# Designing a minibinder against a DUF1847 domain-containing protein

The target, a bacterial DUF1847 domain-containing protein: MPVYLKDVNDFPELESLKSVLMIPCRFCPAASMAVRKNRPYFEFLRTFLKTASYEELIDTIKSNLEEKGVKTDVFRSYLPHQFVVCMWTVRRRKKLLKRAAKYDALLVLGCEAALDTVHDAVKSTSCKVLQGMKSEGIMSIQPMFHRPCNISLELNHVTPLVHQAEHSVPWIKL

The starting minibinder: SVDDELEKVASQIIKAIIERAIREGKLDVAMRVFNAWYAVSMEDYESDEDLLAALLKVIREGERLLN

The two are predicted to dock like this:
Amino acid sequence: MPVYLKDVNDFPELESLKSVLMIPCRFCPAASMAVRKNRPYFEFLRTFLKTASYEELIDTIKSNLEEKGVKTDVFRSYLPHQFVVCMWTVRRRKKLLKRAAKYDALLVLGCEAALDTVHDAVKSTSCKVLQGMKSEGIMSIQPMFHRPCNISLELNHVTPLVHQAEHSVPWIKL
Amino acid sequence: SVDDELEKVASQIIKAIIERAIREGKLDVAMRVFNAWYAVSMEDYESDEDLLAALLKVIREGERLLN
Repeated sequence: MPVYLKDVNDFPELESLKSVLMIPCRFCPAASMAVRKNRPYFEFLRTFLKTASYEELIDTIKSNLEEKGVKTDVFRSYLPHQFVVCMWTVRRRKKLLKRAAKYDALLVLGCEAALDTVHDAVKSTSCKVLQGMKSEGIMSIQPMFHRPCNISLELNHVTPLVHQAEHSVPWIKL
Repeated sequence: SVDDELEKVASQIIKAIIERAIREGKLDVAMRVFNAWYAVSMEDYESDEDLLAALLKVIREGERLLN
């Protein structure tokens, strides 16, 4: 079940920095943008495995930071397993570690699992790692296939992250 | 880096092979090439040269299947 992620409008911690590397996860954030914008998740013959609404968000965040004088680059993914940050191989983590030395901070577009993966990958450094999206819950989605090769996502519901069962089950105190 | 640019180019070629397979109605070829590409993506190769050699094998097999 993908995490439903909301973009954050302001990054005041980044505005005083010289350089930022954006690290976009291309699963939960891309699915969240497709659902929220009511736009295709995949258009294989136009954008292949990129989600256009999410790529627009990435470009918007980059442009906004650059307007404020922050050099902003994107840690691009070219192999399909690299698209999902929490599933990164050791090799991908090492490439981030080498790249991170060039930047004041890393801005992770992803859930807490993506944030933890990036933090773990660069923990031997003093590089700052910030979460660039807010996790709002687990979304239930249904893929819809459209000819010739488009996939859209229909949102059924979002379940909040709050641990309601643990807070409301007194018999566990035994 | 040079290794990142080679990964990019190899991935663009593999994407083009998959797109051609889809346009020609050869969905079995498209799925086979995608699955090979994903498997290479998941493998923890010891060097970038080994990764690129594996990507080239995916490209050659995809081109062979499309003729």

The site combines a hydrophobic surface, including target L45, F48, L49, Y78, L79 and P80, with polar H81 and the basic residues R91 and K95. The binder's first two helices make most of the starting contacts, and its third reaches target L79.

Every structure and outcome here is computed rather than measured in an assay. Each trial mutates the best design so far and is compared with it.

## Trial 1: E7R

Does E7R help or hurt?

Prediction: It hurts badly.

Binder E7, in helix 1, forms a salt bridge with target K95. With arginine, the binder cannot be placed with confidence, plausibly because a positive charge now faces a basic patch. E7 stays.

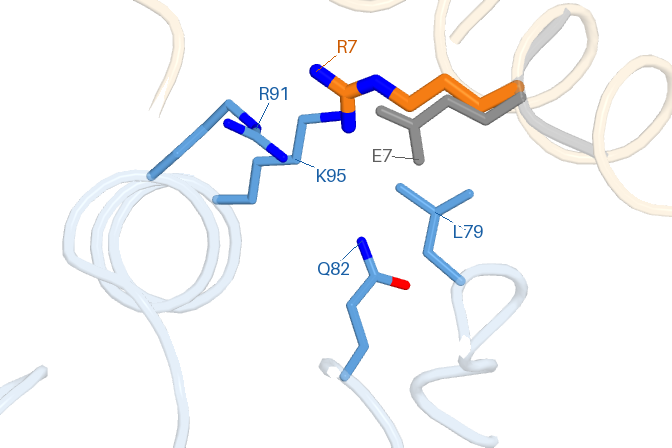
E7R laid onto the earlier design's pose near target L79, Q82, R91 and K95, with the old side chain gray, the new one orange and target residues blue. Here and below, any dashes link polar atoms that lie close in one sampled model; the text follows the consensus of the predictions, so the two can differ.

## Trial 2: K15E

What consequence does K15E have for binding?

Prediction: Binding becomes stronger.

Lysine and glutamate both rest against target F48 from helix 1. Elsewhere, binder R23 gains contact with target L45, and binder D44 a hydrogen bond to target T89. A more negative binder may suit this partly basic site, though the local contact does not explain the gain. K15E is carried forward.

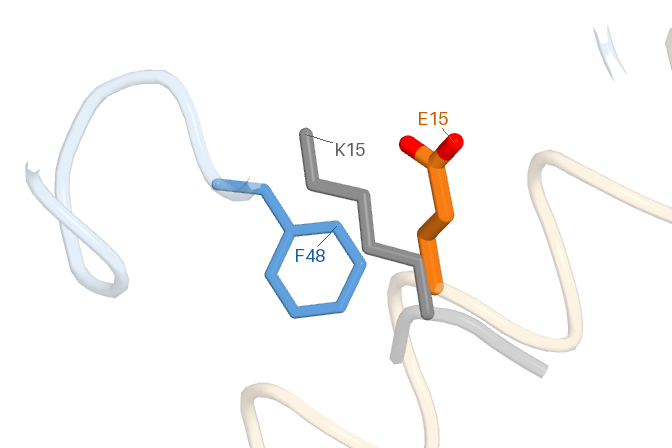
K15E beside target F48.

## Trial 3: F34S

What is F34S likely to do to binding?

Prediction: Likely diminish it sharply.

Binder F34, in helix 2, only grazes target L49 at this stage, yet serine leaves no reliable binding pose. The large hydrophobic ring may support the binder's own helices or help cover the site's edge. F34 stays.

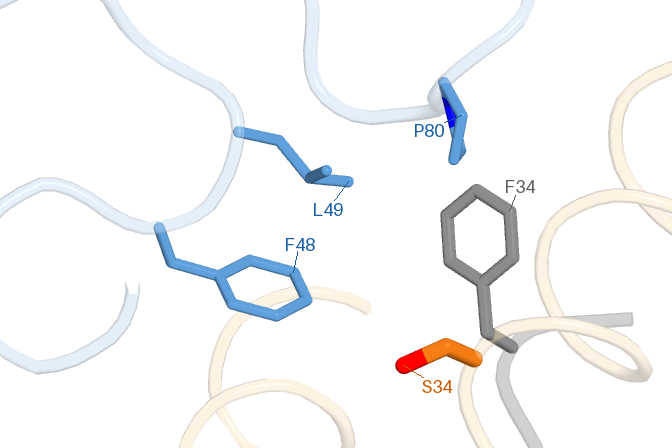
F34S near target F48, L49 and P80.

## Trial 4: F34M

Is the F34M variant a tighter or a looser binder than the best design so far?

Prediction: Looser.

Methionine lies against target F48 instead of brushing L49, and binder D44 loses its hydrogen bond to target T89. Staying hydrophobic seems to soften the loss, but a flexible chain may not fill the space as a ring does. F34 is retained.

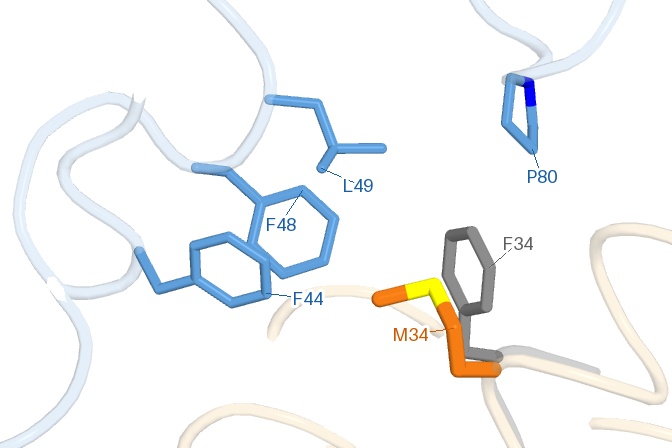
F34M with target F44, F48, L49 and P80.

## Trial 5: I22E

After I22E, how well does this binder bind?

Prediction: Probably less well than before.

Binder I22, in helix 1, touches target C149. Glutamate instead hydrogen-bonds to the backbone of target L45 and forms a salt bridge with target R46. Binder I18 shifts from target F48 to L45 and R46, and binder R23 leaves L45. The new polar bonds may not repay this disturbed packing. I22 stays.

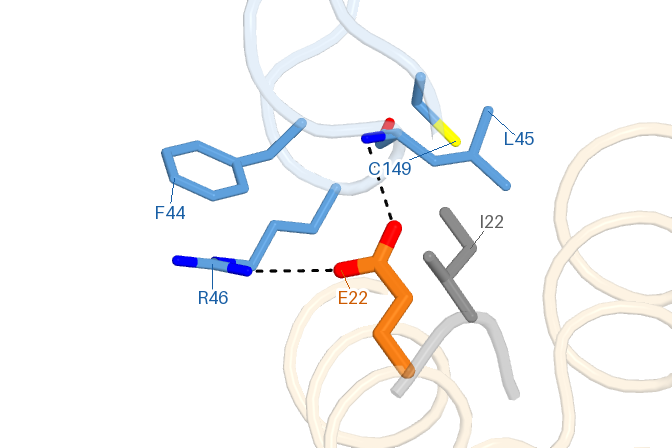
I22E among target F44, L45, R46 and C149.

## Trial 6: S41D

How would you rate S41D as a change to binding?

Prediction: Harmful, most likely.

Binder S41, in helix 2, nestles against target L79, P80 and H81 and hydrogen-bonds to the H81 backbone. Aspartate keeps all this and adds another bond to H81, but binder Y38 loses its hold on that histidine. A charge may be costly in so enclosed a spot. S41 stays.

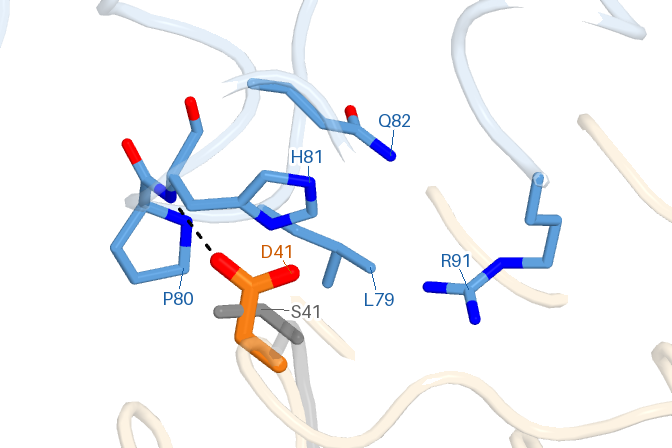
S41D with target L79, P80, H81, Q82 and R91.

## Trial 7: S11G and L51V

Do S11G and L51V together help or hurt?

Prediction: They hurt.

Binder S11, in helix 1, contacts target Y78 and hydrogen-bonds to its backbone; glycine keeps only a faint touch and tends to destabilize helices. In helix 3, L51 meets target L79, whereas valine meets R91. Either mutation could be responsible, and neither is kept.

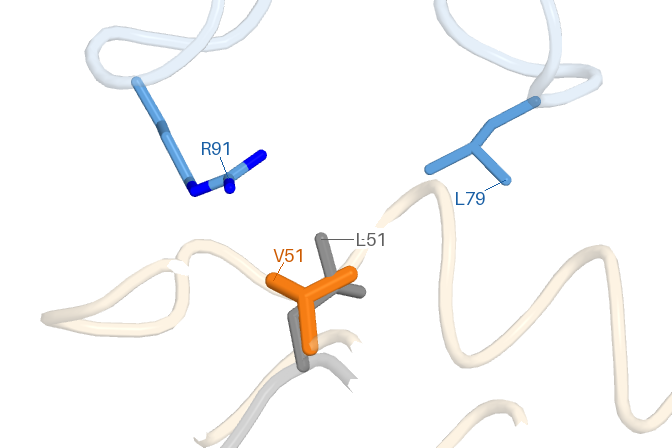
L51V near target L79 and R91.

## Trial 8: F34N

What consequence does F34N have for binding?

Prediction: Binding becomes much weaker.

Phenylalanine's light contact with target L49 gives way to a complex with no dependable arrangement. Both polar replacements fare worse than methionine, suggesting that this position needs hydrophobic bulk. F34 remains.

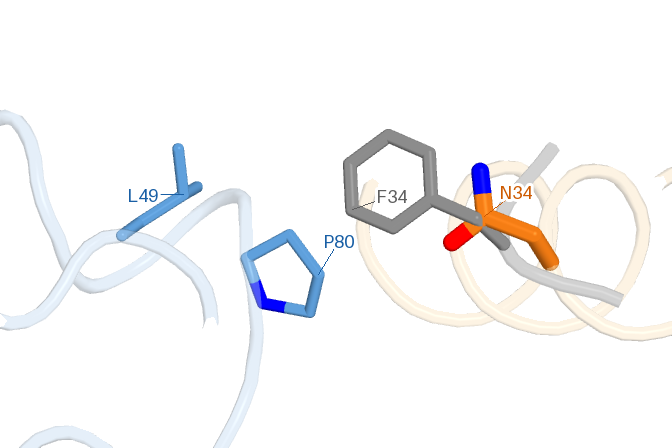
F34N near target L49 and P80.

## Trial 9: K8H

What is K8H likely to do to binding?

Prediction: Likely diminish it.

Binder K8, in helix 1, lies along target Y78, as does histidine, while the bond from binder D44 to target T89 disappears. A long, positively charged chain may suit the aromatic ring better, though the contacts leave the cause open. K8 stays.

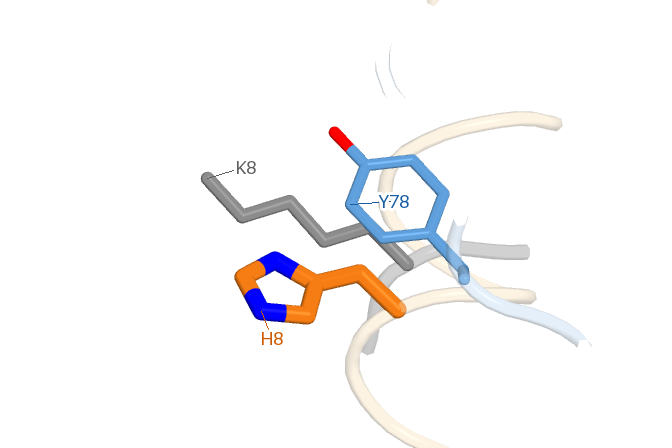
K8H beside target Y78.

## Trial 10: K8R and W37Y

With K8R and W37Y, is the binder tighter or looser?

Prediction: Far looser.

Binder K8 contacts target Y78, and W37, in helix 2, spans target F48 and P80. The double mutant has no trustworthy pose. Tyrosine offers less hydrophobic surface than tryptophan, but this trial alone cannot separate the mutations. Both are dropped.

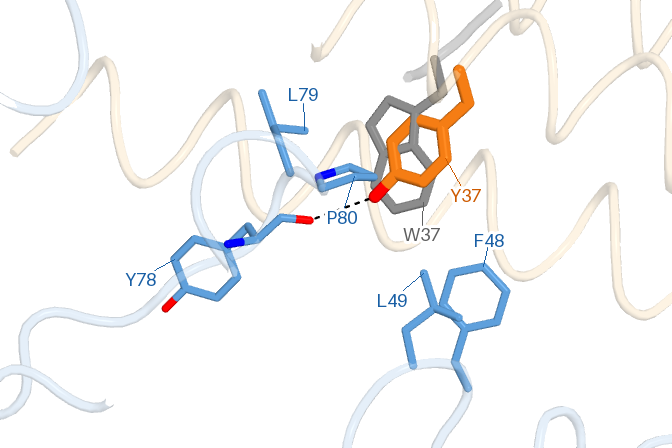
W37Y with target F48, L49, Y78, L79 and P80.

## Trial 11: M42A

After M42A, how well does this binder bind?

Prediction: Probably better than before.

Alanine keeps methionine's contact with target H81, and may stabilize helix 2 or relieve crowding. The gain comes despite losing the salt bridge from binder E7 to target K95 and the hydrogen bonds from binder Y38 and D44 to target H81 and T89. Those particular bonds therefore seem dispensable. M42A is carried forward.

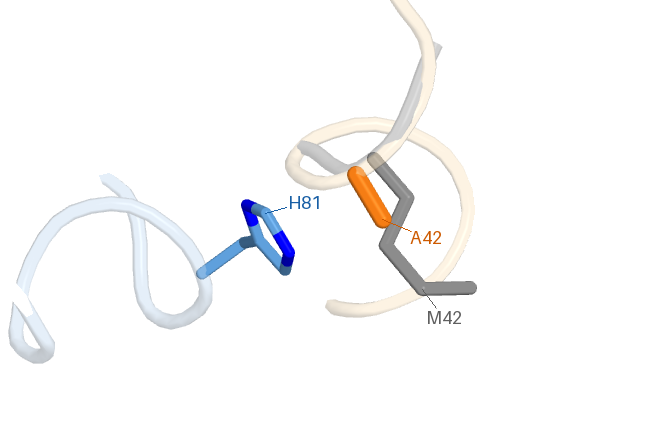
M42A beside target H81.

## Trial 12: I18L and D44Q

How would you rate I18L with D44Q as a change to binding?

Prediction: Very harmful, most likely.

In helix 1, leucine preserves isoleucine's contact with target F48. Binder D44, in a loop, touches target T89 and V90 and hydrogen-bonds to the R91 backbone; glutamine retains only the T89 contact. Target K95 also trades binder D48 for D3 and E7. The lost loop anchor is a plausible cause, but I18L may contribute. Neither is kept.

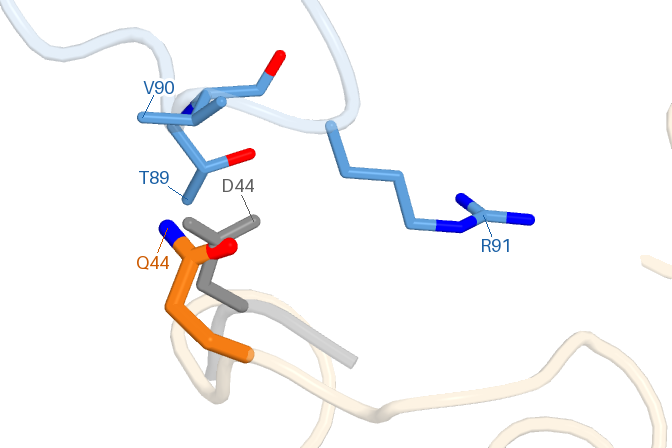
D44Q with target T89, V90 and R91.

## Trial 13: Q12E and E19L

Do Q12E and E19L together help or hurt?

Prediction: They help.

Both sit in helix 1, where position 12 has no lasting target contact before or after. Binder E19 only skims target F44, L45 and F48, while leucine settles against F48. A nonpolar side chain plausibly suits that patch, though the credit belongs to the pair. Both are carried forward.

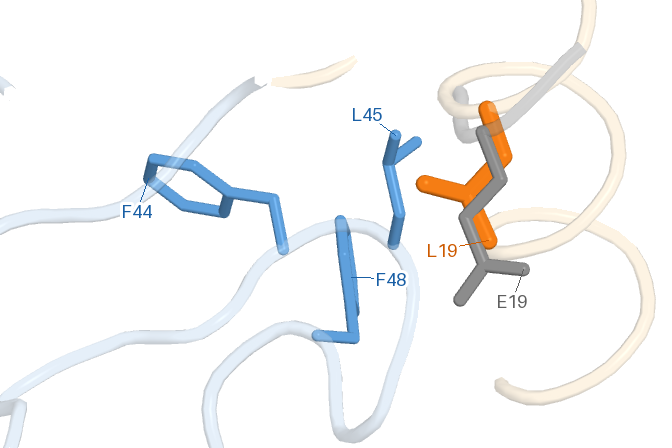
E19L near target F44, L45 and F48.

## Trial 14: K8R

What consequence does K8R alone have for binding?

Prediction: Essentially none.

Arginine rests on target Y78 just as lysine does, consistent with a preference for a long, basic side chain. This points toward W37Y as the problem in trial 10, although the surrounding design has since changed. K8 stays.

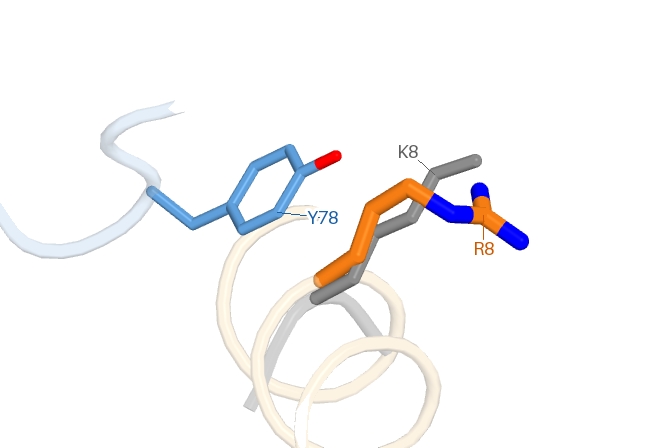
K8R beside target Y78.

## Trial 15: E43Q

What is E43Q likely to do to binding?

Prediction: Likely nothing.

In the binder's loop, either side chain makes only glancing contact with target T89, so this charge appears unimportant. Binder D44 gains a hydrogen bond to the target's V90 backbone without evident benefit. E43 stays.

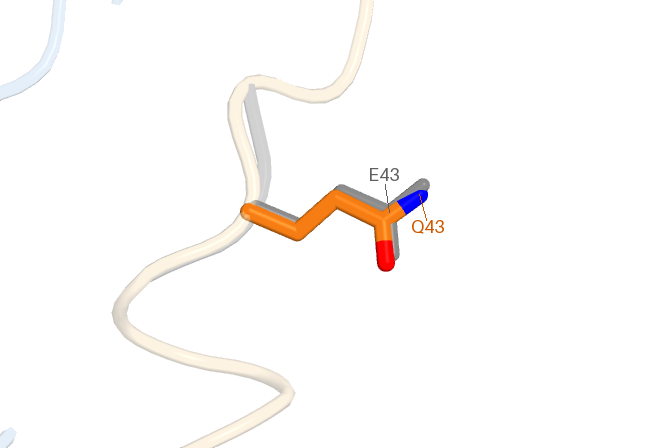
E43Q, with no target residue close enough to be drawn.

## Trial 16: D3P

Is the D3P variant a tighter or a looser binder?

Prediction: Neither; affinity is about the same.

Binder D3 lightly touches target K95, and proline makes no consistent target contact. Proline is often tolerated in a helix's first turn, which may explain the indifference. D3 stays.

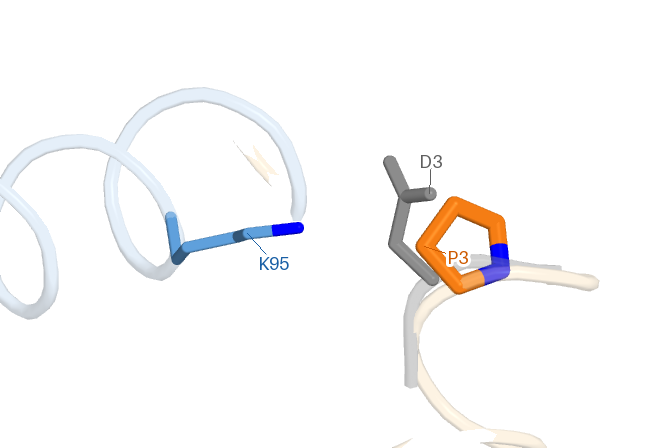
D3P near target K95.

## What this target wants from a binder

The best design overall comes from trial 13 and carries Q12E, K15E, E19L and M42A. Its interface is confidently modelled, and it is predicted to bind far better than the starting design.

Its sequence: SVDDELEKVASEIIEAIILRAIREGKLDVAMRVFNAWYAVSAEDYESDEDLLAALLKVIREGERLLN

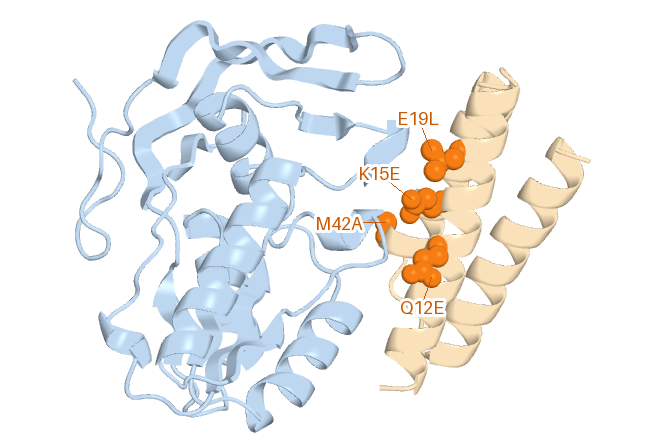
The whole final complex, with the target pale blue, the binder pale orange and side chains that differ from the start shown as orange spheres.

The predictions favor hydrophobic cover: binder I18, L19 and W37 on target F48, binder W37 and Y38 on target P80, and binder L51 and L55 on target L79. They also favor keeping F34 and I22, although neither is a steady contact in the final model.

Small residues suit the approach to the target's Y78 to H81 stretch, where binder S11 and S41 bond to the backbone and A42 meets H81. Binder position 8 appears to prefer lysine or arginine against target Y78, and position 15 prefers glutamate to lysine. Acidic binder residues D4, E7 and D48 face the basic patch of target R91 and K95, with binder D44 holding the R91 backbone. Binder positions 3 and 43 tolerate the changes tried.

The predictions argue against a positive charge at binder position 7, polar residues at 34, and acids at 22 or 41, even when these add polar bonds. They also counsel caution in changing S11, I18, W37, D44 or L51, each replaced only within a pair that fares worse.